The binder covers a largely helical patch on an ArsR-family transcriptional regulator, where serine and glutamine side chains lie among basic residues, bordered by loops and nonpolar strand residues.

Target sequence: MPACCPPAEPMPPVPREEGEQGEQLARLAKALAHPARVAIIRLLVRHEGCIVGEIVDELPLAQSTISQHLKQLKDAGLVRGEVDGPRICYCVEPGAVALFKALVAAL

Starting minibinder, 88 residues: GPPDGEDSANTKKIQALLLKLKKLVMPEEGPDAEEMNKNFNPKAMSKKQILDFVDVMDEDADLEGKSEKDIKEARKVIAEIRKLLKAQ

Predicted starting complex, target first:
């Protein structure tokens, strides 16, 4: 099965300043603060990337609602979109997930 | 409940408000916008689907990049949609 996502990026460096750590933690936490976005993340990990139609098949939400959740995840850096012709392949950024874990551990 | 004519008018009003909300919050151009516009269909949305949609649009993360004027307008539209759905 061909993966629609490019290779994963490494974890970004943890910010040195406590204030910057707090701001980044808050942005990532806000992006994850919805069960639908957690479910989308789980689907994207399991399938190694998805187009929106594949996510719509798994969740009881309108496609436009899923697209907006994906935008929030993308804006926070947890997900990236890769243009594939007329469609976008959405992929988890495992480095951003690892950064979130590191920021929580640093509290 | 109210007569069928009033319910139909509220349904059309909700559909128009959903289109307005989309214009205020979502990008107008680019691949993300094309994907969203292709499948945005207020007429096909159930009450639950509409509530899910307005709930995600009401999140601060979606509105932080907008002007204060646009944020106020978006929240007014969301409140009106919720009010009309509650009256059903």
């Amino acid at each position: 099965m061909p993966a629609c996502c490019p290779p994963a990026e490494p974890m970004p460096p943890v910010p040195r300043e406590e204030g910057e750590q707090g701001e980044q933690l808050a942005r990532l936490a806000k992006a994850l603060a919805h069960p639908a976005r957690v479910a989308i993340i789980r689907l994207l990990v399991r399938h190694e990337g998805c187009i929106v139609g594949e996510i719509v098949d798994e969740l009881p939400l309108a496609q436009s609602t899923i697209s907006q959740h994906l935008k929030q995840l993308k804006d926070a850096g947890l997900v990236r979109g890769e243009v594939d012709g007329p469609r976008i392949c959405y992929c988890v950024e495992p480095g951003a997930v690892a950064l979130f874990k590191a920021l929580v551990a640093a509290l | 409940g109210p007569p069928d004519g009033e319910d139909s008018a509220n349904t059309k009003k909700i559909q128009a408000l959903l289109l307005k909300l989309k214009k205020l919050v979502m990008p107008e151009e680019g691949p993300d916008a094309e994907e969203m516009n292709k499948n945005f269909n207020p007429k096909a949305m159930s009450k639950k689907q509409i509530l899910d949609f307005v709930d995600v649009m009401d999140e601060d993360a979606d509105l932080e990049g907008k002007s204060e004027k646009d944020i106020k307008e978006a929240r007014k539209v969301i409140a009106e949609i919720r009010k009309l759905l509650k009256a059903q």

All structures and effects described here are computed predictions, and none has been confirmed by experiment.

At the start, the binder's second helix sets Pro31 against target Ile88, Glu35 against target Val52 and Asn39 against target Gln63, while its Asp32 pairs with target Lys74. On its third helix, Gln49, Asp52, Phe53, Val56 and Met57 follow the target from Leu61 to Gln72. In the next binder loop, Glu59 forms a salt bridge with target Arg37, and Asp62 hydrogen-bonds to target Gln68 and Gln72. Each mutant is compared with the parent, meaning the best design so far.

V56I+E59K in the binder weakens predicted binding. In the parent, Val56 rests on target Gln68 and His69, and Glu59 pairs with target Arg37. The mutant cannot be placed reliably. Lysine facing arginine plausibly turns attraction into repulsion, though the larger isoleucine may also matter.

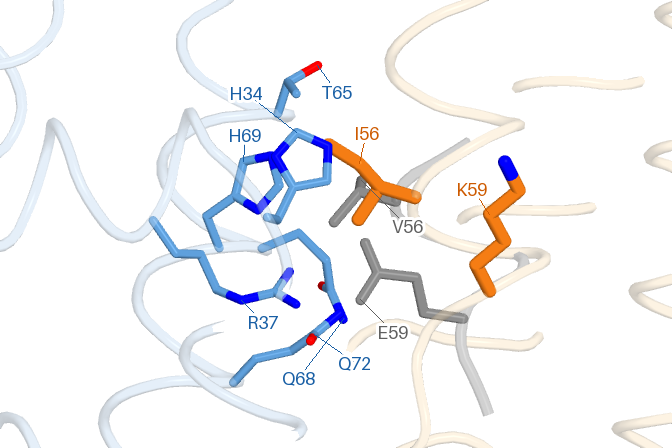
V56I+E59K overlaid on the parent's pose near target Arg37, Gln68 and His69, with old side chains gray, new ones orange and target residues blue. Only one of the repeated predictions is pictured each time, with dashes for its possible hydrogen bonds; only those that persist from model to model count as bonds in the text.

With K38I+A61L, modelled binding suffers. Binder Lys38 and Ala61 only graze target Pro86 and Lys30, respectively, and the more hydrophobic mutant has no dependable pose. Such marginal contacts do not explain the loss.

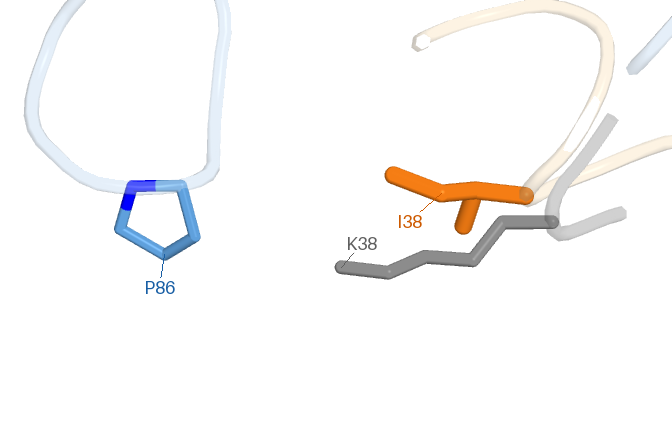
Binder K38I beside target Pro86.

Bearing D32E+M36F+D62S, the binder is predicted to bind far more strongly. Its Glu32, one methylene longer than aspartate, keeps the salt bridge to target Lys74 and now lies against that lysine and Ile88. Binder Phe36 settles on target Ser64, whereas methionine only brushed Ser67 and Gln68. Binder Ser62 preserves the hydrogen bonds to target Gln68 and Gln72 with less bulk.

Elsewhere, binder Glu35 gains a hydrogen bond to target Tyr90, and binder Ala61 meets target Gln72, which loses its backbone hydrogen bond with binder Val56. Added reach and aromatic packing may explain the gain, but their shares cannot be separated. This mutant becomes the parent.

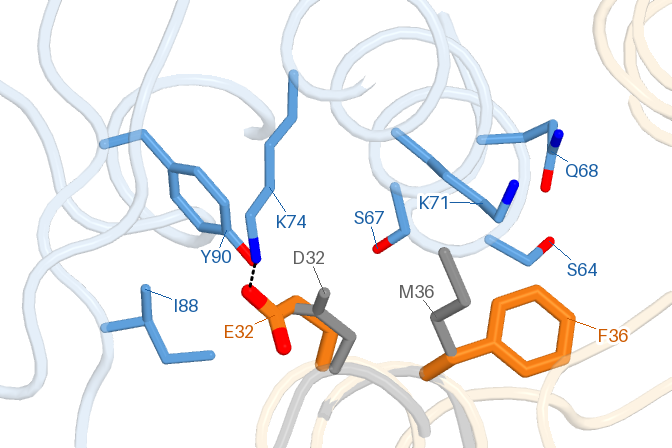
Binder D32E+M36F with target Ser64, Lys74 and Ile88.

The computed outcome for E32D+M57S, relative to the parent, is a large loss. Binder Asp32 still pairs with target Lys74 but gives up the packing there and on Ile88, suggesting that charge alone is not enough. Binder Ser57 trades methionine's packing on target Gln68 for a hydrogen bond, and binder Glu35 loses its bond to target Tyr90. New contacts from binder Lys48 to the target Pro60 backbone and from binder Phe53 to target Gln68 do not compensate.

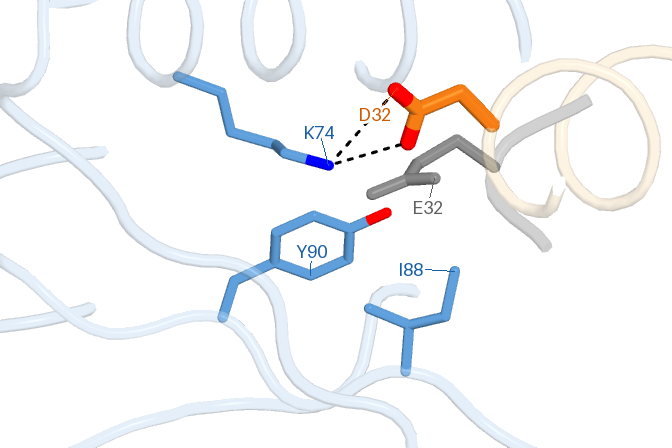
Binder E32D with target Lys74, Ile88 and Tyr90.

Should E32T+F40I be adopted, the target is expected to be held far more weakly. Short, neutral Thr32 on the binder loses the salt bridge and scarcely reaches target Lys74, Ile88 and Tyr90. Binder Ile40 touches target Ser64 as phenylalanine does, so position 32 is the likelier cause.

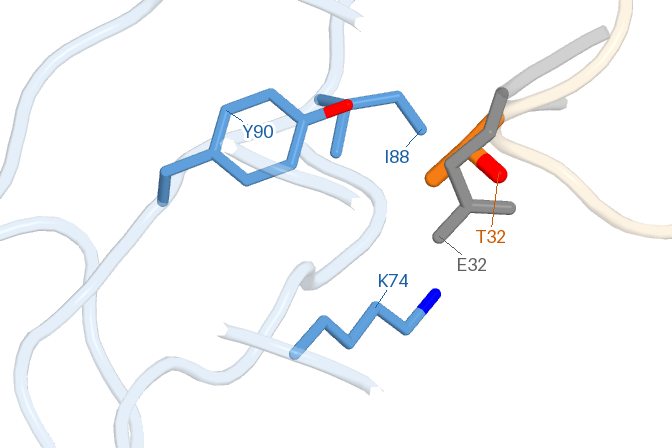
Binder E32T with target Lys74, Ile88 and Tyr90.

P27K+F40L+F53K greatly weakens predicted binding. The parent's Phe40 and Phe53 both lean on target Ser64, while its Pro27 skims target Lys71. No convincing complex emerges for the mutant, perhaps because it sheds aromatic surface while bringing lysines toward an already basic patch.

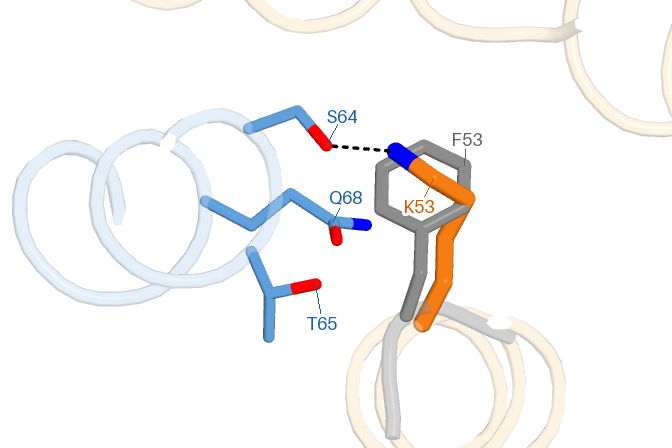
Binder F53K with target Ser64, Thr65 and Gln68.

For E32V+E35W+A61V, computed binding suffers badly. In the parent, these positions engage target Lys74, the Val52, Ile88 and Tyr90 cluster, and Gln72, respectively. The mutant's placement is uncertain, but valine cannot form the salt bridge, and tryptophan may crowd the cluster.

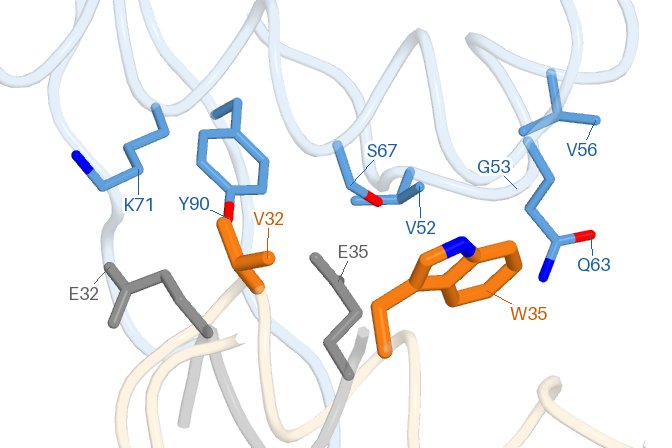
Binder E32V+E35W near target Val52, Gln63, Lys71 and Tyr90.

Carrying Q49F+E59D+S62K, the binder is predicted to bind much less strongly. The parent's Gln49 sits on target Ala62, its Glu59 pairs with target Arg37, and its Ser62 bonds to target Gln68 and Gln72. The new contacts are unresolved, although a long, charged lysine may fit poorly where serine meets the glutamines.

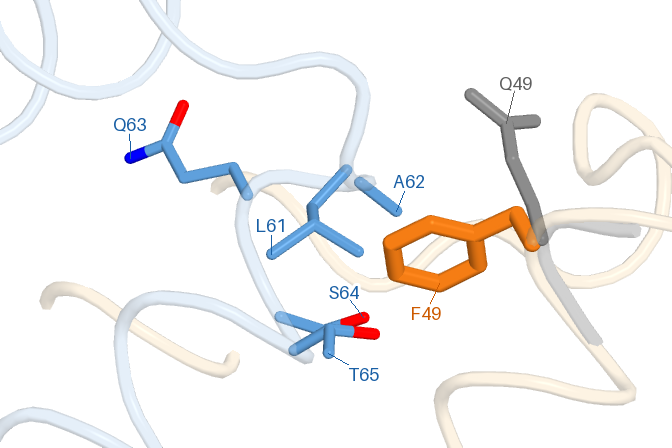
Binder Q49F overlaid on the parent's pose near target Leu61, Ala62 and Gln63.

Against the parent, the modelled outcome for D52F+E59Q is a heavy loss. Binder Asp52 lies on target Leu61, seemingly a suitable partner for phenylalanine, yet the mutant finds no reliable pose. Neutralizing the partner of target Arg37 could be responsible, as could the ring's bulk.

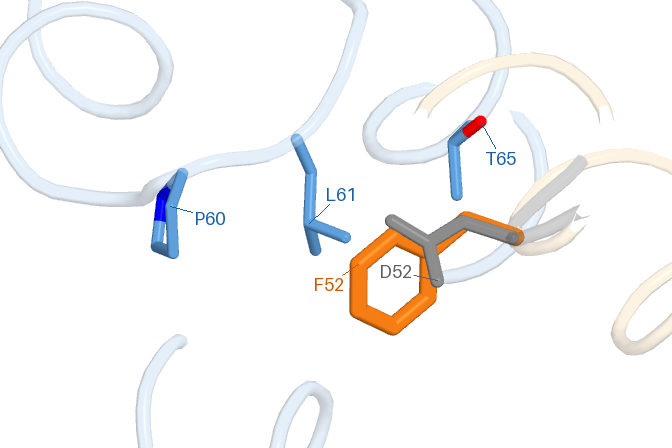
Binder D52F overlaid on the parent's pose near target Pro60, Leu61 and Thr65.

If Q49Y+S62Y is adopted, the predicted hold on the target is far weaker. The parent's contacts with target Ala62, Gln68 and Gln72 give way to an uncertain arrangement. As with Q49F+E59D+S62K, binder positions 49 and 62 grow together, so crowding at either is possible.

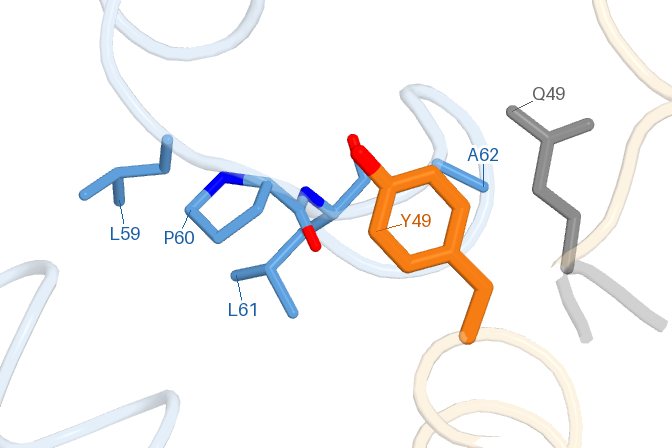
Binder Q49Y with target Pro60, Leu61 and Ala62.

M45L+D52V+F53T sharply weakens modelled binding. The parent's Asp52 and Phe53 rest on target Leu61 and Ser64, while its Met45 makes only glancing contact. The mutant cannot be confidently positioned. Threonine offers less surface than phenylalanine, and two beta-branched replacements may also unsettle the third helix.

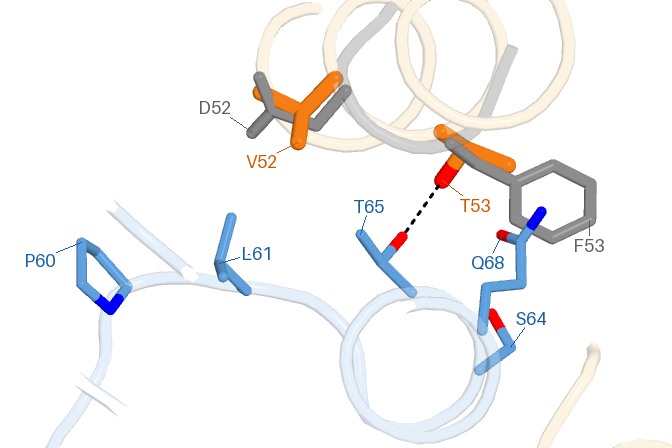
Binder D52V+F53T with target Leu61, Ser64 and Gln68.

In the case of P31Y+M45N+V56E, predicted binding suffers severely. The parent's Pro31 fits against target Val83 and Ile88, its Met45 skirts target Ala62 and Ser64, and its Val56 covers target Gln68 and His69. With no trustworthy mutant pose, the cost of burying a charge at binder position 56 is only one candidate explanation.

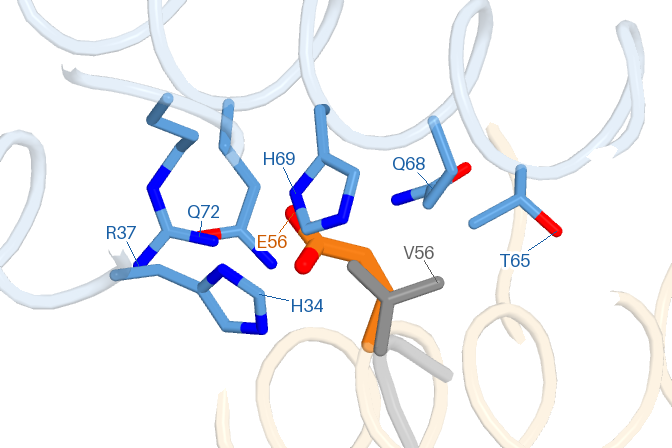
Binder V56E overlaid on the parent's pose near target Arg37, Gln68 and His69.

Bearing E35D+F36N+E59D, the binder has about the same predicted affinity. Its Asp35 leaves target Val52, Ile88 and Tyr90 to hydrogen-bond with Gln63, and its Asn36 exchanges packing on target Ser64 for a bond to Ser67. Binder Asp59 retains the bridge to target Arg37, suggesting that charge matters more than length here.

Binder Met26, Pro27 and Glu32 gain contacts with target Ser64, Lys71 and Tyr90, respectively, while binder Gln49 leaves target Ala62. These exchanges appear to balance, and the parent is kept.

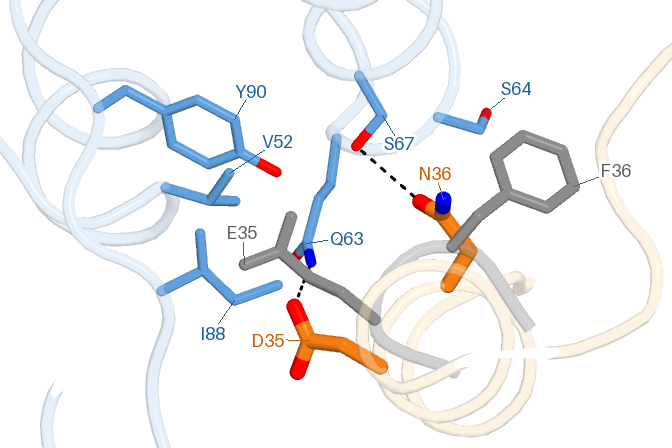
Binder E35D+F36N with target Gln63, Ser64, Ser67 and Tyr90.

The computed result for M26W+E32R+E59K is a large loss relative to the parent. Binder Met26 hardly meets target Gln68, but the two glutamates pair with target Lys74 and Arg37. Reversing both charges probably explains the lack of a credible pose, though tryptophan's bulk may contribute.

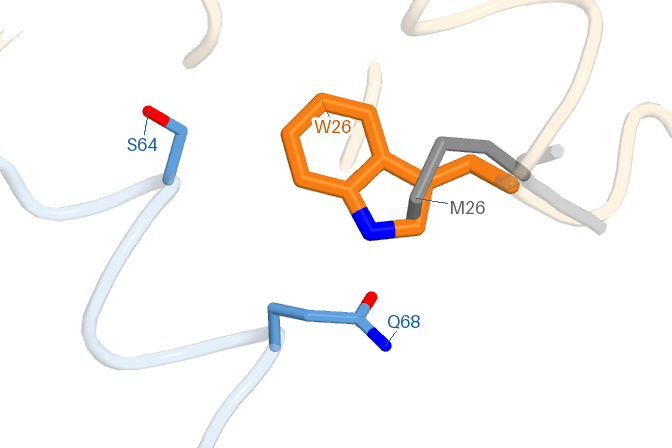
Binder M26W overlaid on the parent's pose near target Ser64 and Gln68.

Should P27G+D70A be adopted, the target is expected to be held about equally tightly. Binder position 27 loses only a faint touch on target Lys71, and position 70, on the binder's fourth helix, has no lasting target contact either way. Binder Asn39 gains a hydrogen bond to target Gln63, but the parent stays.

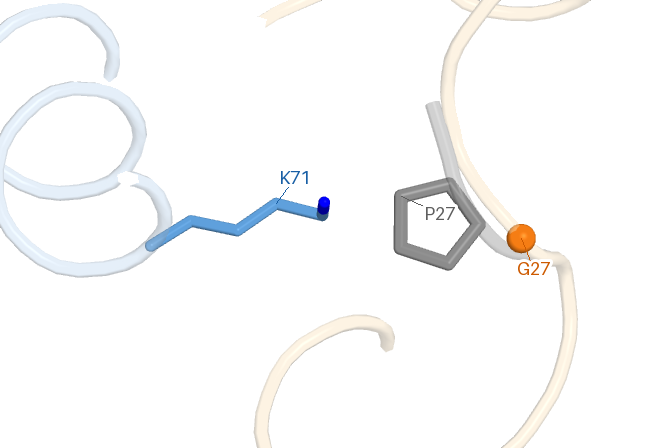
Binder P27G beside target Lys71.

M26G+E35S greatly strengthens predicted binding. Binder Ser35 hydrogen-bonds to target Ser67 in place of glutamate's contacts with target Val52, Ile88 and Tyr90. Binder Gly26 drops methionine's slight contact with target Gln68.

Binder Pro27 now lies against target Gln68 and Lys71, and binder Glu32 exchanges target Ile88 for Leu70, while binder Gln49 and Phe53 release target Ala62 and Ser64. The smaller side chains may let the binder reseat itself, though neither replacement is tested alone. Both are kept.

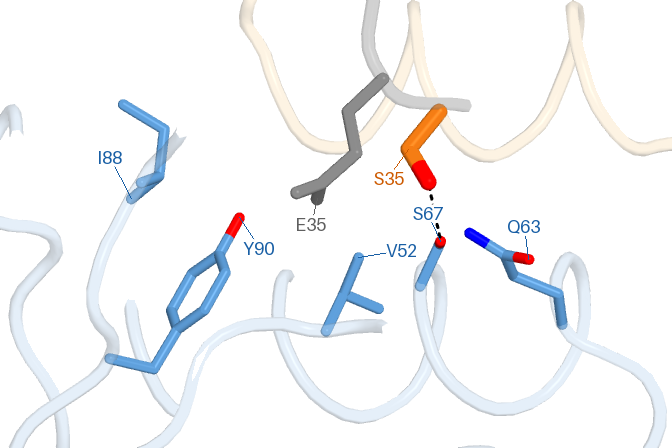
Binder E35S with target Val52, Ser67 and Tyr90.

The best design overall is M26G+D32E+E35S+M36F+D62S, with a confidently modelled interface and far stronger predicted binding than the start.

Final sequence: GPPDGEDSANTKKIQALLLKLKKLVGPEEGPEAESFNKNFNPKAMSKKQILDFVDVMDEDASLEGKSEKDIKEARKVIAEIRKLLKAQ

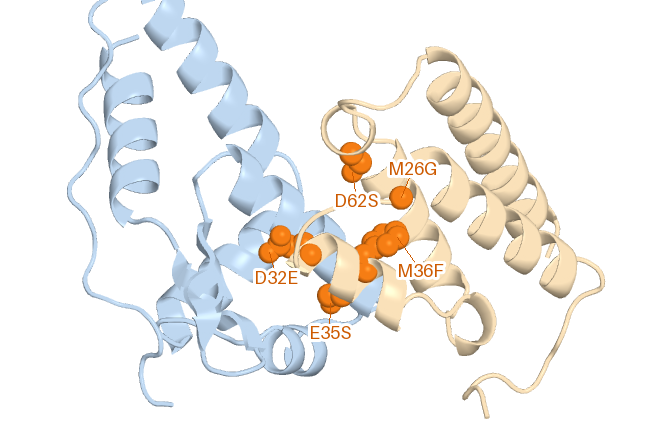
The final complex, with the target pale blue, the binder pale orange and side chains that differ from the start as orange spheres.

The predictions favor a binder with acids facing target Lys74 and Arg37. Position 32 does best with glutamate, which in the final complex also lies along target Leu70 and Lys71 and hydrogen-bonds to Tyr90, while position 59 appears to accept glutamate or aspartate. Small hydrogen-bonding serines suit binder position 35, facing target Ser67, and position 62, facing target Gln68 and Gln72, alongside glycine at binder position 26. Binder Pro27, Phe36, Val56 and Met57 supply nonpolar packing around target Gln68, although asparagine at 36 is tolerated in one combination.

Because every mutant combines replacements, these preferences remain inferences. The predictions disfavor neutralizing or reversing either acid, enlarging binder positions 49 and 62 together, and putting polar or charged side chains at binder positions 53, 56 and 57.